Interviewer: What is the target, and where does the binder sit on it?

Designer: It is a bacterial protein, DNA polymerase subunit beta. The site is mostly helical, with a methionine, an isoleucine and several alanines among charged residues.

Interviewer: The target sequence is: MTAAASVTKFGLPADVVMRLCAVFAGWPEITGVLLYGSRAKGTWRKASDIDLCLQADTLGVRDLLRIEGEIDDLLLPWKVDLSLWHQIEEEDLRGHIRRVAVELCPSDILAG

The binder, a nanobody, starts as: EVQLVESGGGLVQAGGSLRLSCVASGIISRKSLMAWYRQPPGNERDWVATILRRYTESADSVKGRFTVSRDNAKNTLYLQMNSLEPEDTATYYCWDERNKIWGQGTLVTVSS

Backbone model:
């Protein structure tokens, strides 16, 4: 019940963040995992989505679907919204990400 | 096919140290996430520490006292526990993310 779980400043359990990063570390094409939205701004609620933007210039929609499947296998209680930075054309979203995004995963985990 | 066997638990006085081992009987990738969890008596299983490649992370309650490490040549995950407190009393479990398997656990009892 009241487990002494470690929570990052993003409102997520630290072990969950590590499990997410393990998925991305399996994809050498991913050079960055950017967290944005309410969790990046510190305005999150317990049930808030996990909004992630991948820096992976060589990946496309088919790859994104595979990554989503791997994340689904983690059986997380939050919705994870994935996008590819190089495929975002909507300026309001690009601006938001530039202003608020933080790296979810340490860069030495992602090194391929 | 992979099995995890924890060992090294026992009774120790507060302030003491123990080193837990988790030996895998199958193929374990050094790139895969492995972790320690613990279940205090009458409570839920709590995250303790995770290793992913060379990156490690620990729960705030054990940070600075517990160190997770891995010896890939021996297929062994370690948990070095220093400055033990009665609140560390729990059954400690090893977790392998790739194979989604738990070990059977090893009991650590810390007396005051």
């Amino acid at each position: 019940m009241t487990a002494a779980a470690s929570v990052t400043k993003f409102g997520l359990p630290a072990d969950v963040v590590m499990r997410l990063c393990a998925v991305f570390a399996g994809w050498p094409e991913i050079t960055g995992v950017l967290l944005y939205g309410s969790r990046a701004k510190g305005t999150w609620r317990k049930a808030s989505d996990i909004d992630l933007c991948l820096q992976a210039d060589t990946l496309g929609v088919r790859d994104l679907l595979r990554i989503e499947g791997e994340i689904d296998d983690l059986l997380l209680p939050w919705k994870v919204d994935l996008s590819l930075w190089h495929q975002i054309e909507e300026e309001d979203l690009r601006g938001h990400i530039r202003r608020v995004a933080v790296e979810l995963c340490p860069s030495d985990i992602l090194a391929g | 096919e992979v099995q995890l066997v924890e060992s090294g638990g026992g009774l120790v006085q507060a302030g003491g140290s123990l080193r837990l081992s988790c030996v895998a009987s199958g193929i374990i990738s050094r790139k895969s996430l492995m972790a320690w969890y613990r279940q205090p008596p009458g409570n839920e299983r709590d995250w303790v520490a995770t290793i992913l490649r060379r990156y490690t992370e620990s729960a705030d309650s054990v940070k600075g006292r517990f160190t997770v490490s891995r010896d890939n040549a021996k297929n062994t995950l370690y948990l070095q526990m220093n400055s033990l407190e009665p609140e560390d009393t729990a059954t400690y479990y090893c977790w392998d993310e790739r194979n989604k398997i738990w070990g059977q656990g090893t009991l650590v009892t810390v007396s005051s």

What kind of evidence do we have?

Designer: The interfaces are computer models, and every effect on binding is predicted by scoring them, with nothing measured. Numbering runs sequentially along each chain, without an antibody scheme.

Interviewer: The first step gives the binder proline in place of Leu33 and tyrosine in place of Lys100. What happens?

Designer: The pair is predicted to weaken binding greatly. Leu33, in CDR1, rests against target Met18, Arg19 and Ala22, while Lys100, in CDR3, holds a positive charge near Arg19. Proline may distort the backbone enough to outweigh any relief from repulsion, but the variant has no reliable modelled placement to inspect.

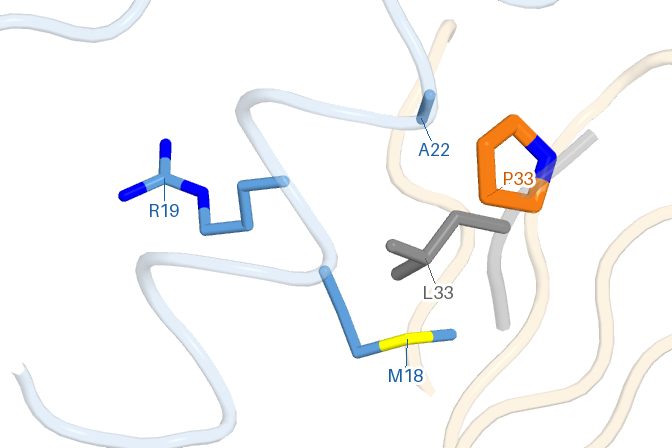
Proline in place of Leu33, with the old side chain gray, the new one orange, and target Met18, Arg19 and Ala22 blue. These views use one predicted model apiece and draw its polar contacts as dashes; the text goes by what most predictions agree on, which may be fewer bonds.

Interviewer: What about aspartate in place of Leu52 and valine in place of Ala59, both in CDR2?

Designer: That scores far below the start. Leu52 touches target Ala22 and Ile109, whereas Ala59 only grazes target Ser6. Burying a charge among nonpolar groups is probably costly, though the new contacts are uncertain.

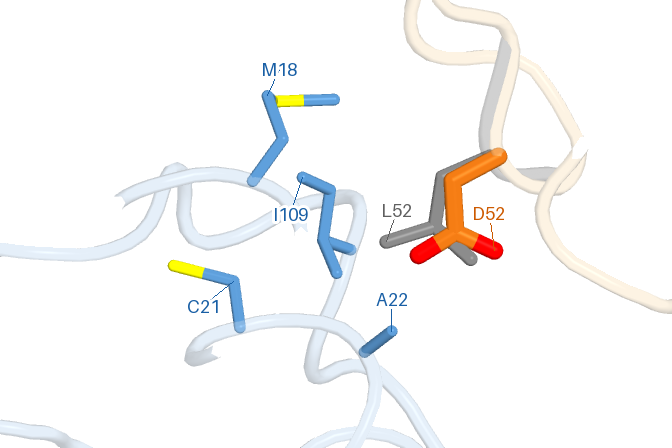
Aspartate in place of Leu52, overlaid on the earlier pose beside target Met18, Cys21, Ala22 and Ile109.

Interviewer: And tyrosine in place of Thr50, with methionine in place of Leu52?

Designer: This design is predicted to bind much more weakly. Thr50, also in CDR2, lies against target Met18, where a ring may not fit. Without a dependable structure, I cannot single out either swap.

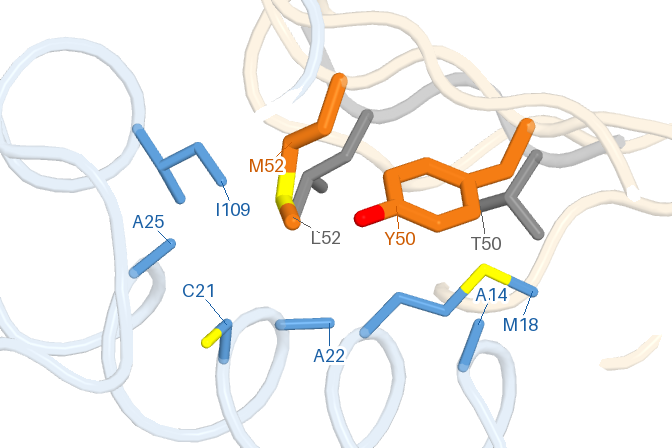
Tyrosine in place of Thr50 and methionine in place of Leu52, near target Met18, Ala22 and Ile109.

Interviewer: Suppose proline in place of Leu33 comes with valine in place of Ala59?

Designer: It is computed to be highly unfavorable, and the binder's position is unclear. Both proline variants remove the leucine touching target Met18, Arg19 and Ala22, suggesting a shared cause without isolating it.

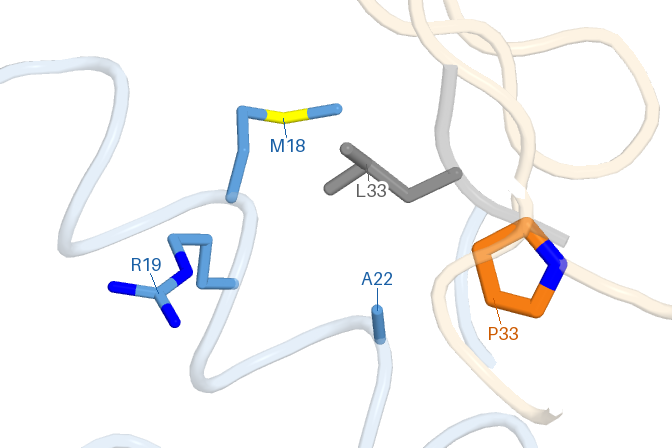
Proline in place of Leu33, beside target Met18, Arg19 and Ala22.

Interviewer: How do glycine in place of Leu52 and tyrosine in place of Glu97 fare?

Designer: They are predicted to diminish binding sharply. Glycine has no side chain to offer target Ala22 and Ile109, and tyrosine lacks the charge for CDR3's salt bridge to target Arg19. Either loss could matter, but no trustworthy arrangement emerges.

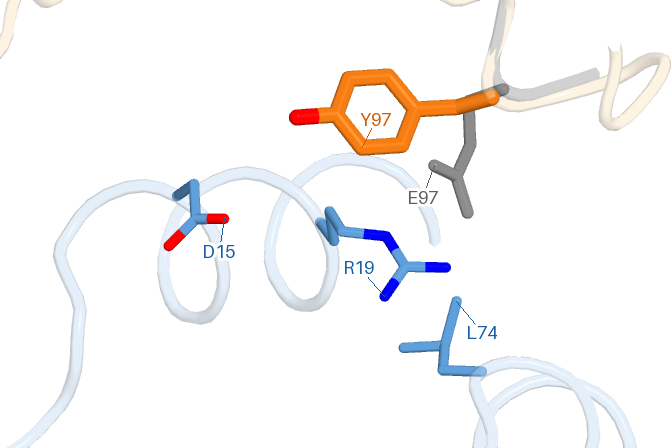
Tyrosine in place of Glu97, overlaid on the earlier pose with target Asp15, Arg19 and Leu74.

Interviewer: What of phenylalanine in place of both Leu33 and Leu52?

Designer: It scores far below the start, which remains the best design so far. Both leucines meet target Ala22. Rigid rings may fit there poorly despite being hydrophobic, although the model leaves their placement unresolved.

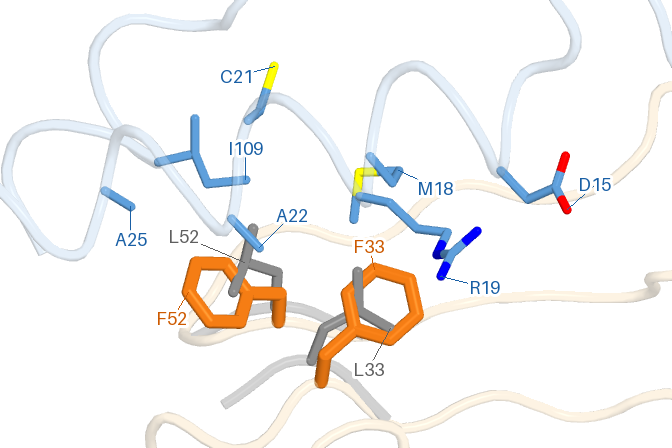
Phenylalanine in place of Leu33 and Leu52, around target Met18, Arg19, Ala22 and Ile109.

Interviewer: Next, histidine in place of Tyr55 and serine in place of Asn99?

Designer: This step is predicted to strengthen binding, and both swaps carry forward. In CDR2, Tyr55 leans on target Met18, Pro106 and Ile109. Histidine keeps those contacts and adds a hydrogen bond to target Asp108. That is the likelier explanation, since CDR3 position 99 has no persistent contact before or after, but the swaps are not separated.

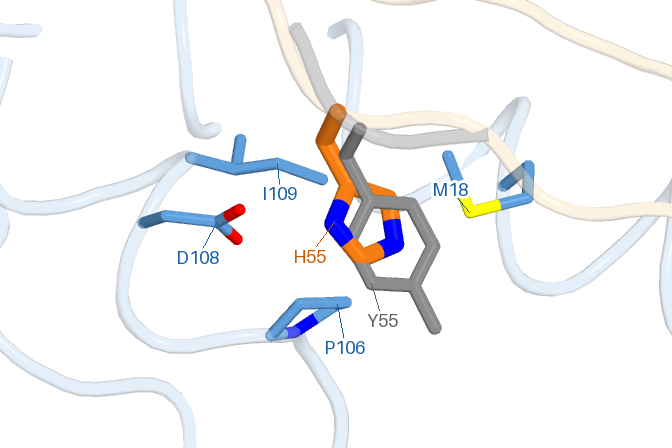
Histidine in place of Tyr55, among target Met18, Pro106, Asp108 and Ile109.

Interviewer: On that design, what does phenylalanine in place of Leu33 do alone?

Designer: It is predicted to weaken binding greatly. The ring still meets target Met18 and Arg19 but loses Ala22, suggesting that branched leucine follows this helix surface better.

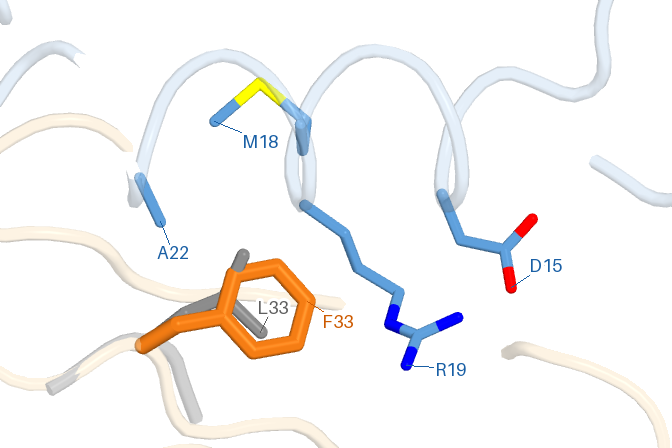
Phenylalanine in place of Leu33, facing target Asp15, Met18, Arg19 and Ala22.

Interviewer: And arginine in place of Glu57, in CDR2?

Designer: That scores far below the best design so far. Arginine retains target Met18 and reaches Ala14, and some contacts appear elsewhere. However, binder Leu52 and His55 lose Met18, and framework Tyr37 loses its hydrogen bond to target Asp15. The longer, oppositely charged side chain seems to shift the wider interface.

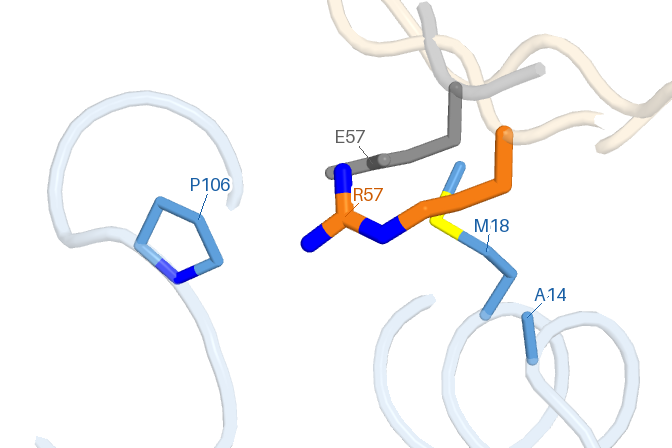
Arginine in place of Glu57, near target Ala14, Met18 and Pro106.

Interviewer: What follows from aspartate in place of His55?

Designer: The swap is computed to be very unfavorable. The hydrogen bond to target Asp108 gives way to neighboring negative charges, which probably repel, and the contacts with target Met18 and Pro106 disappear. Binder Tyr37 and Arg53 also lose hydrogen bonds, to target Asp15 and Ala25 respectively.

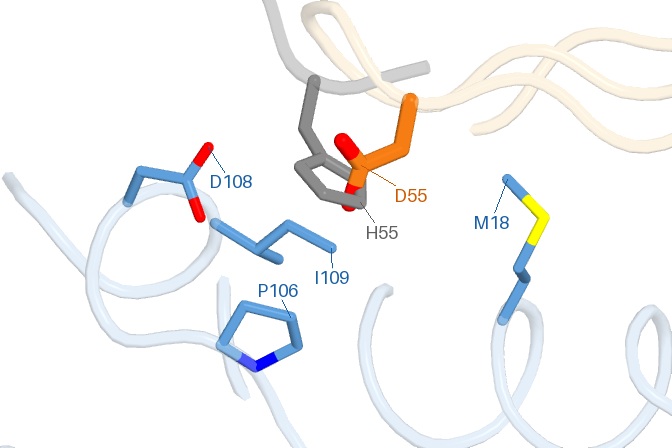
Aspartate in place of His55, with target Met18, Pro106, Asp108 and Ile109.

Interviewer: How about phenylalanine in place of Leu33 with asparagine in place of Arg53?

Designer: The pair scores below the best design so far. Phenylalanine again misses target Ala22. Arg53, in CDR2, hydrogen-bonds to the target backbone at Ala25 and Ile109, whereas asparagine merely brushes Asp108 and Ile109. The drop is smaller than with phenylalanine alone, which the contacts don't explain.

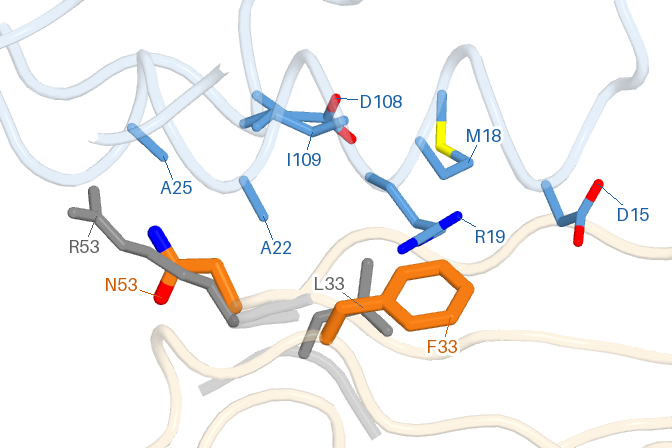
Phenylalanine in place of Leu33 and asparagine in place of Arg53, near target Met18, Ala22, Ala25 and Ile109.

Interviewer: Then aspartate in place of Ser29 and lysine in place of Arg53?

Designer: Together they are predicted to boost binding, and both are kept. Lysine gives up target Ala25, but preserves the backbone hydrogen bond to Ile109 and now nestles against that residue. Its flexible chain and charged tip may suit this spot. Position 29, in CDR1, makes no lasting contact either way, though it could contribute indirectly.

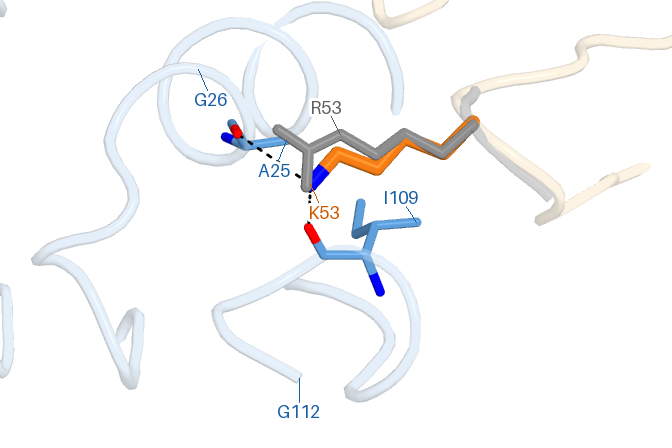
Lysine in place of Arg53, beside target Ala25, Gly26, Ile109 and Gly112.

Interviewer: What about tyrosine in place of Leu52 and methionine in place of Glu57?

Designer: That variant is predicted to bind far more weakly. Leu52 now sits among target Met18, Cys21, Ala22 and Ile109, and Glu57 also touches Met18. Tyrosine might crowd this patch, but the modelled complex is too uncertain to tell.

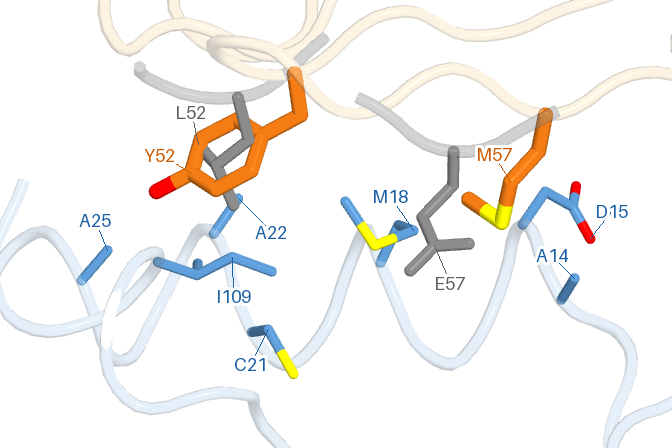
Tyrosine in place of Leu52 and methionine in place of Glu57, around target Met18, Cys21, Ala22 and Ile109.

Interviewer: And glycine in place of Ser32, in CDR1?

Designer: It scores above the best design so far and carries forward. Neither residue steadily touches the target, so contacts offer no explanation. Glycine may permit a backbone shape that suits neighboring Leu33.

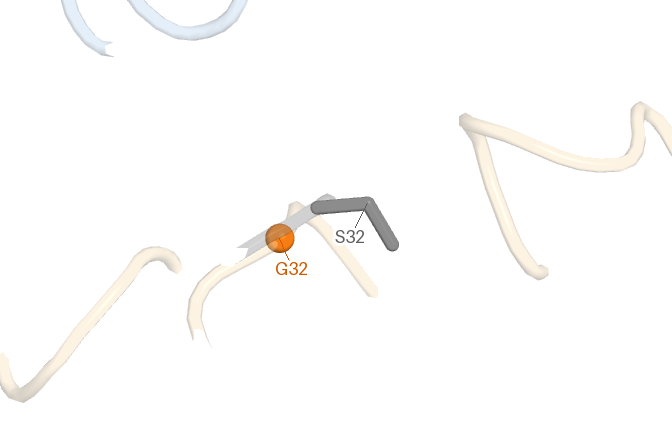
Glycine in place of Ser32, with no target residue near enough to draw.

Interviewer: What happens with tryptophan in place of Leu33 and serine in place of Thr50?

Designer: They are predicted to diminish binding. Tryptophan retains leucine's partners and adds target Asp15, while serine loses threonine's contact with target Met18, perhaps for want of a methyl group. This large ring comes with a milder drop than most phenylalanine variants, so size alone seems not to explain position 33.

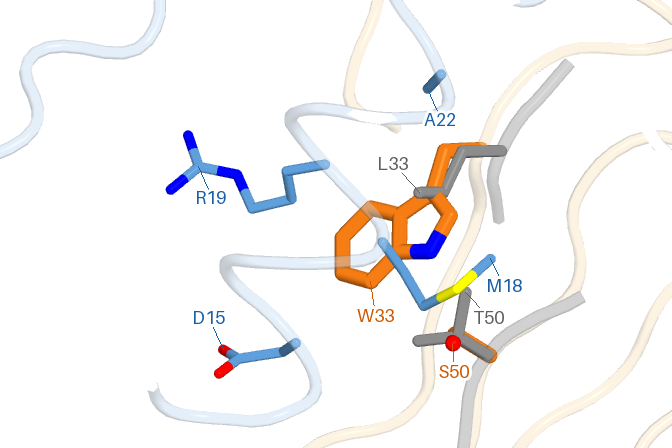
Tryptophan in place of Leu33 and serine in place of Thr50, by target Asp15, Met18, Arg19 and Ala22.

Interviewer: And phenylalanine in place of Leu33 with glutamine in place of Lys100?

Designer: This is computed to be strongly unfavorable, with no settled binding geometry. Glutamine removes the positive charge near target Arg19, but any benefit is probably masked by phenylalanine, which is costly on its own.

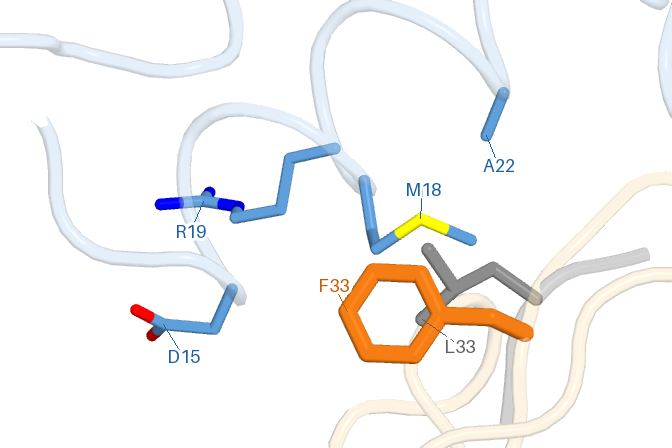
Phenylalanine in place of Leu33, alongside target Asp15, Met18, Arg19 and Ala22.

Interviewer: How about phenylalanine in place of Leu52 and aspartate in place of Glu97?

Designer: The pair is predicted to weaken binding substantially. Aspartate preserves the salt bridge to target Arg19. Phenylalanine gains target Ala25 but loses Met18 and Cys21, and binder Lys53 no longer rests against target Ile109. That points toward the ring, though the shorter acid could contribute.

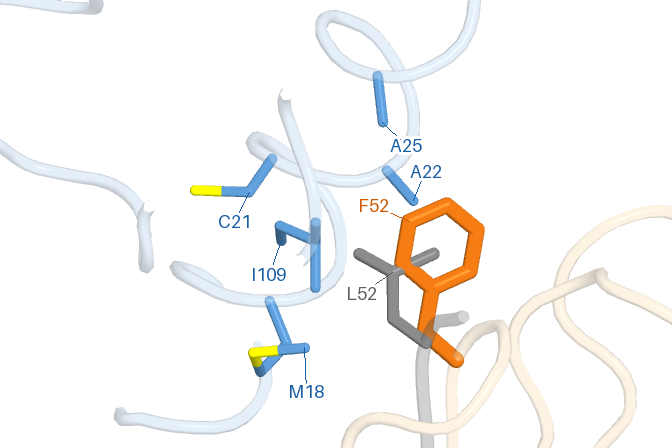
Phenylalanine in place of Leu52, among target Met18, Cys21, Ala22, Ala25 and Ile109.

Interviewer: Which design is best overall?

Designer: The one carrying Asp29, Gly32, Lys53, His55 and Ser99. It is predicted to bind much more tightly than the start, with a confidently modelled interface.

Its sequence is: EVQLVESGGGLVQAGGSLRLSCVASGIIDRKGLMAWYRQPPGNERDWVATILKRHTESADSVKGRFTVSRDNAKNTLYLQMNSLEPEDTATYYCWDERSKIWGQGTLVTVSS

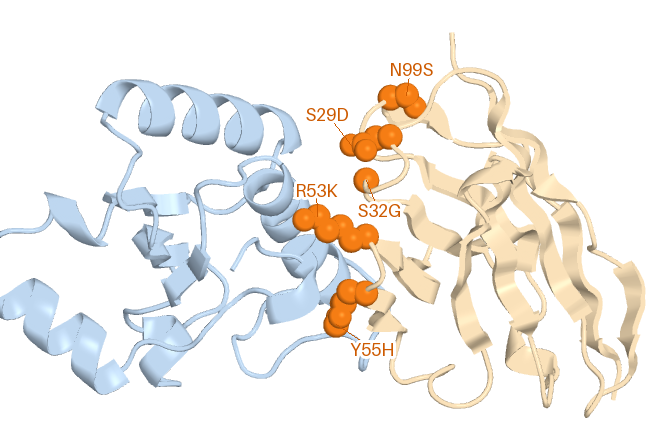
The whole final complex, with the target pale blue, the binder pale orange, and side chains that differ from the start as orange spheres.

Interviewer: So what does this target want from a binder?

Designer: The predictions favor close nonpolar contact around target Met18, Ala22 and Ile109, supplied by binder Leu33 and Leu52, with Thr50 and Glu57 also against Met18. They favor histidine at binder position 55, hydrogen-bonding to target Asp108, and lysine at 53, reaching the backbone of target Ile109, though each arrives with a second swap. Glycine is favored at 32 without touching the target.

The best design also retains Glu97's salt bridge to target Arg19, Tyr37's hydrogen bond to target Asp15, and framework Trp47 against target Ser6, Ala14 and Asp15.

The clearest things to avoid in the binder are phenylalanine at 33, aspartate at 55 and arginine at 57. Every variant replacing Leu33 or Leu52 scores below its parent, usually with another swap alongside, which suggests that shape matters here as well as hydrophobicity.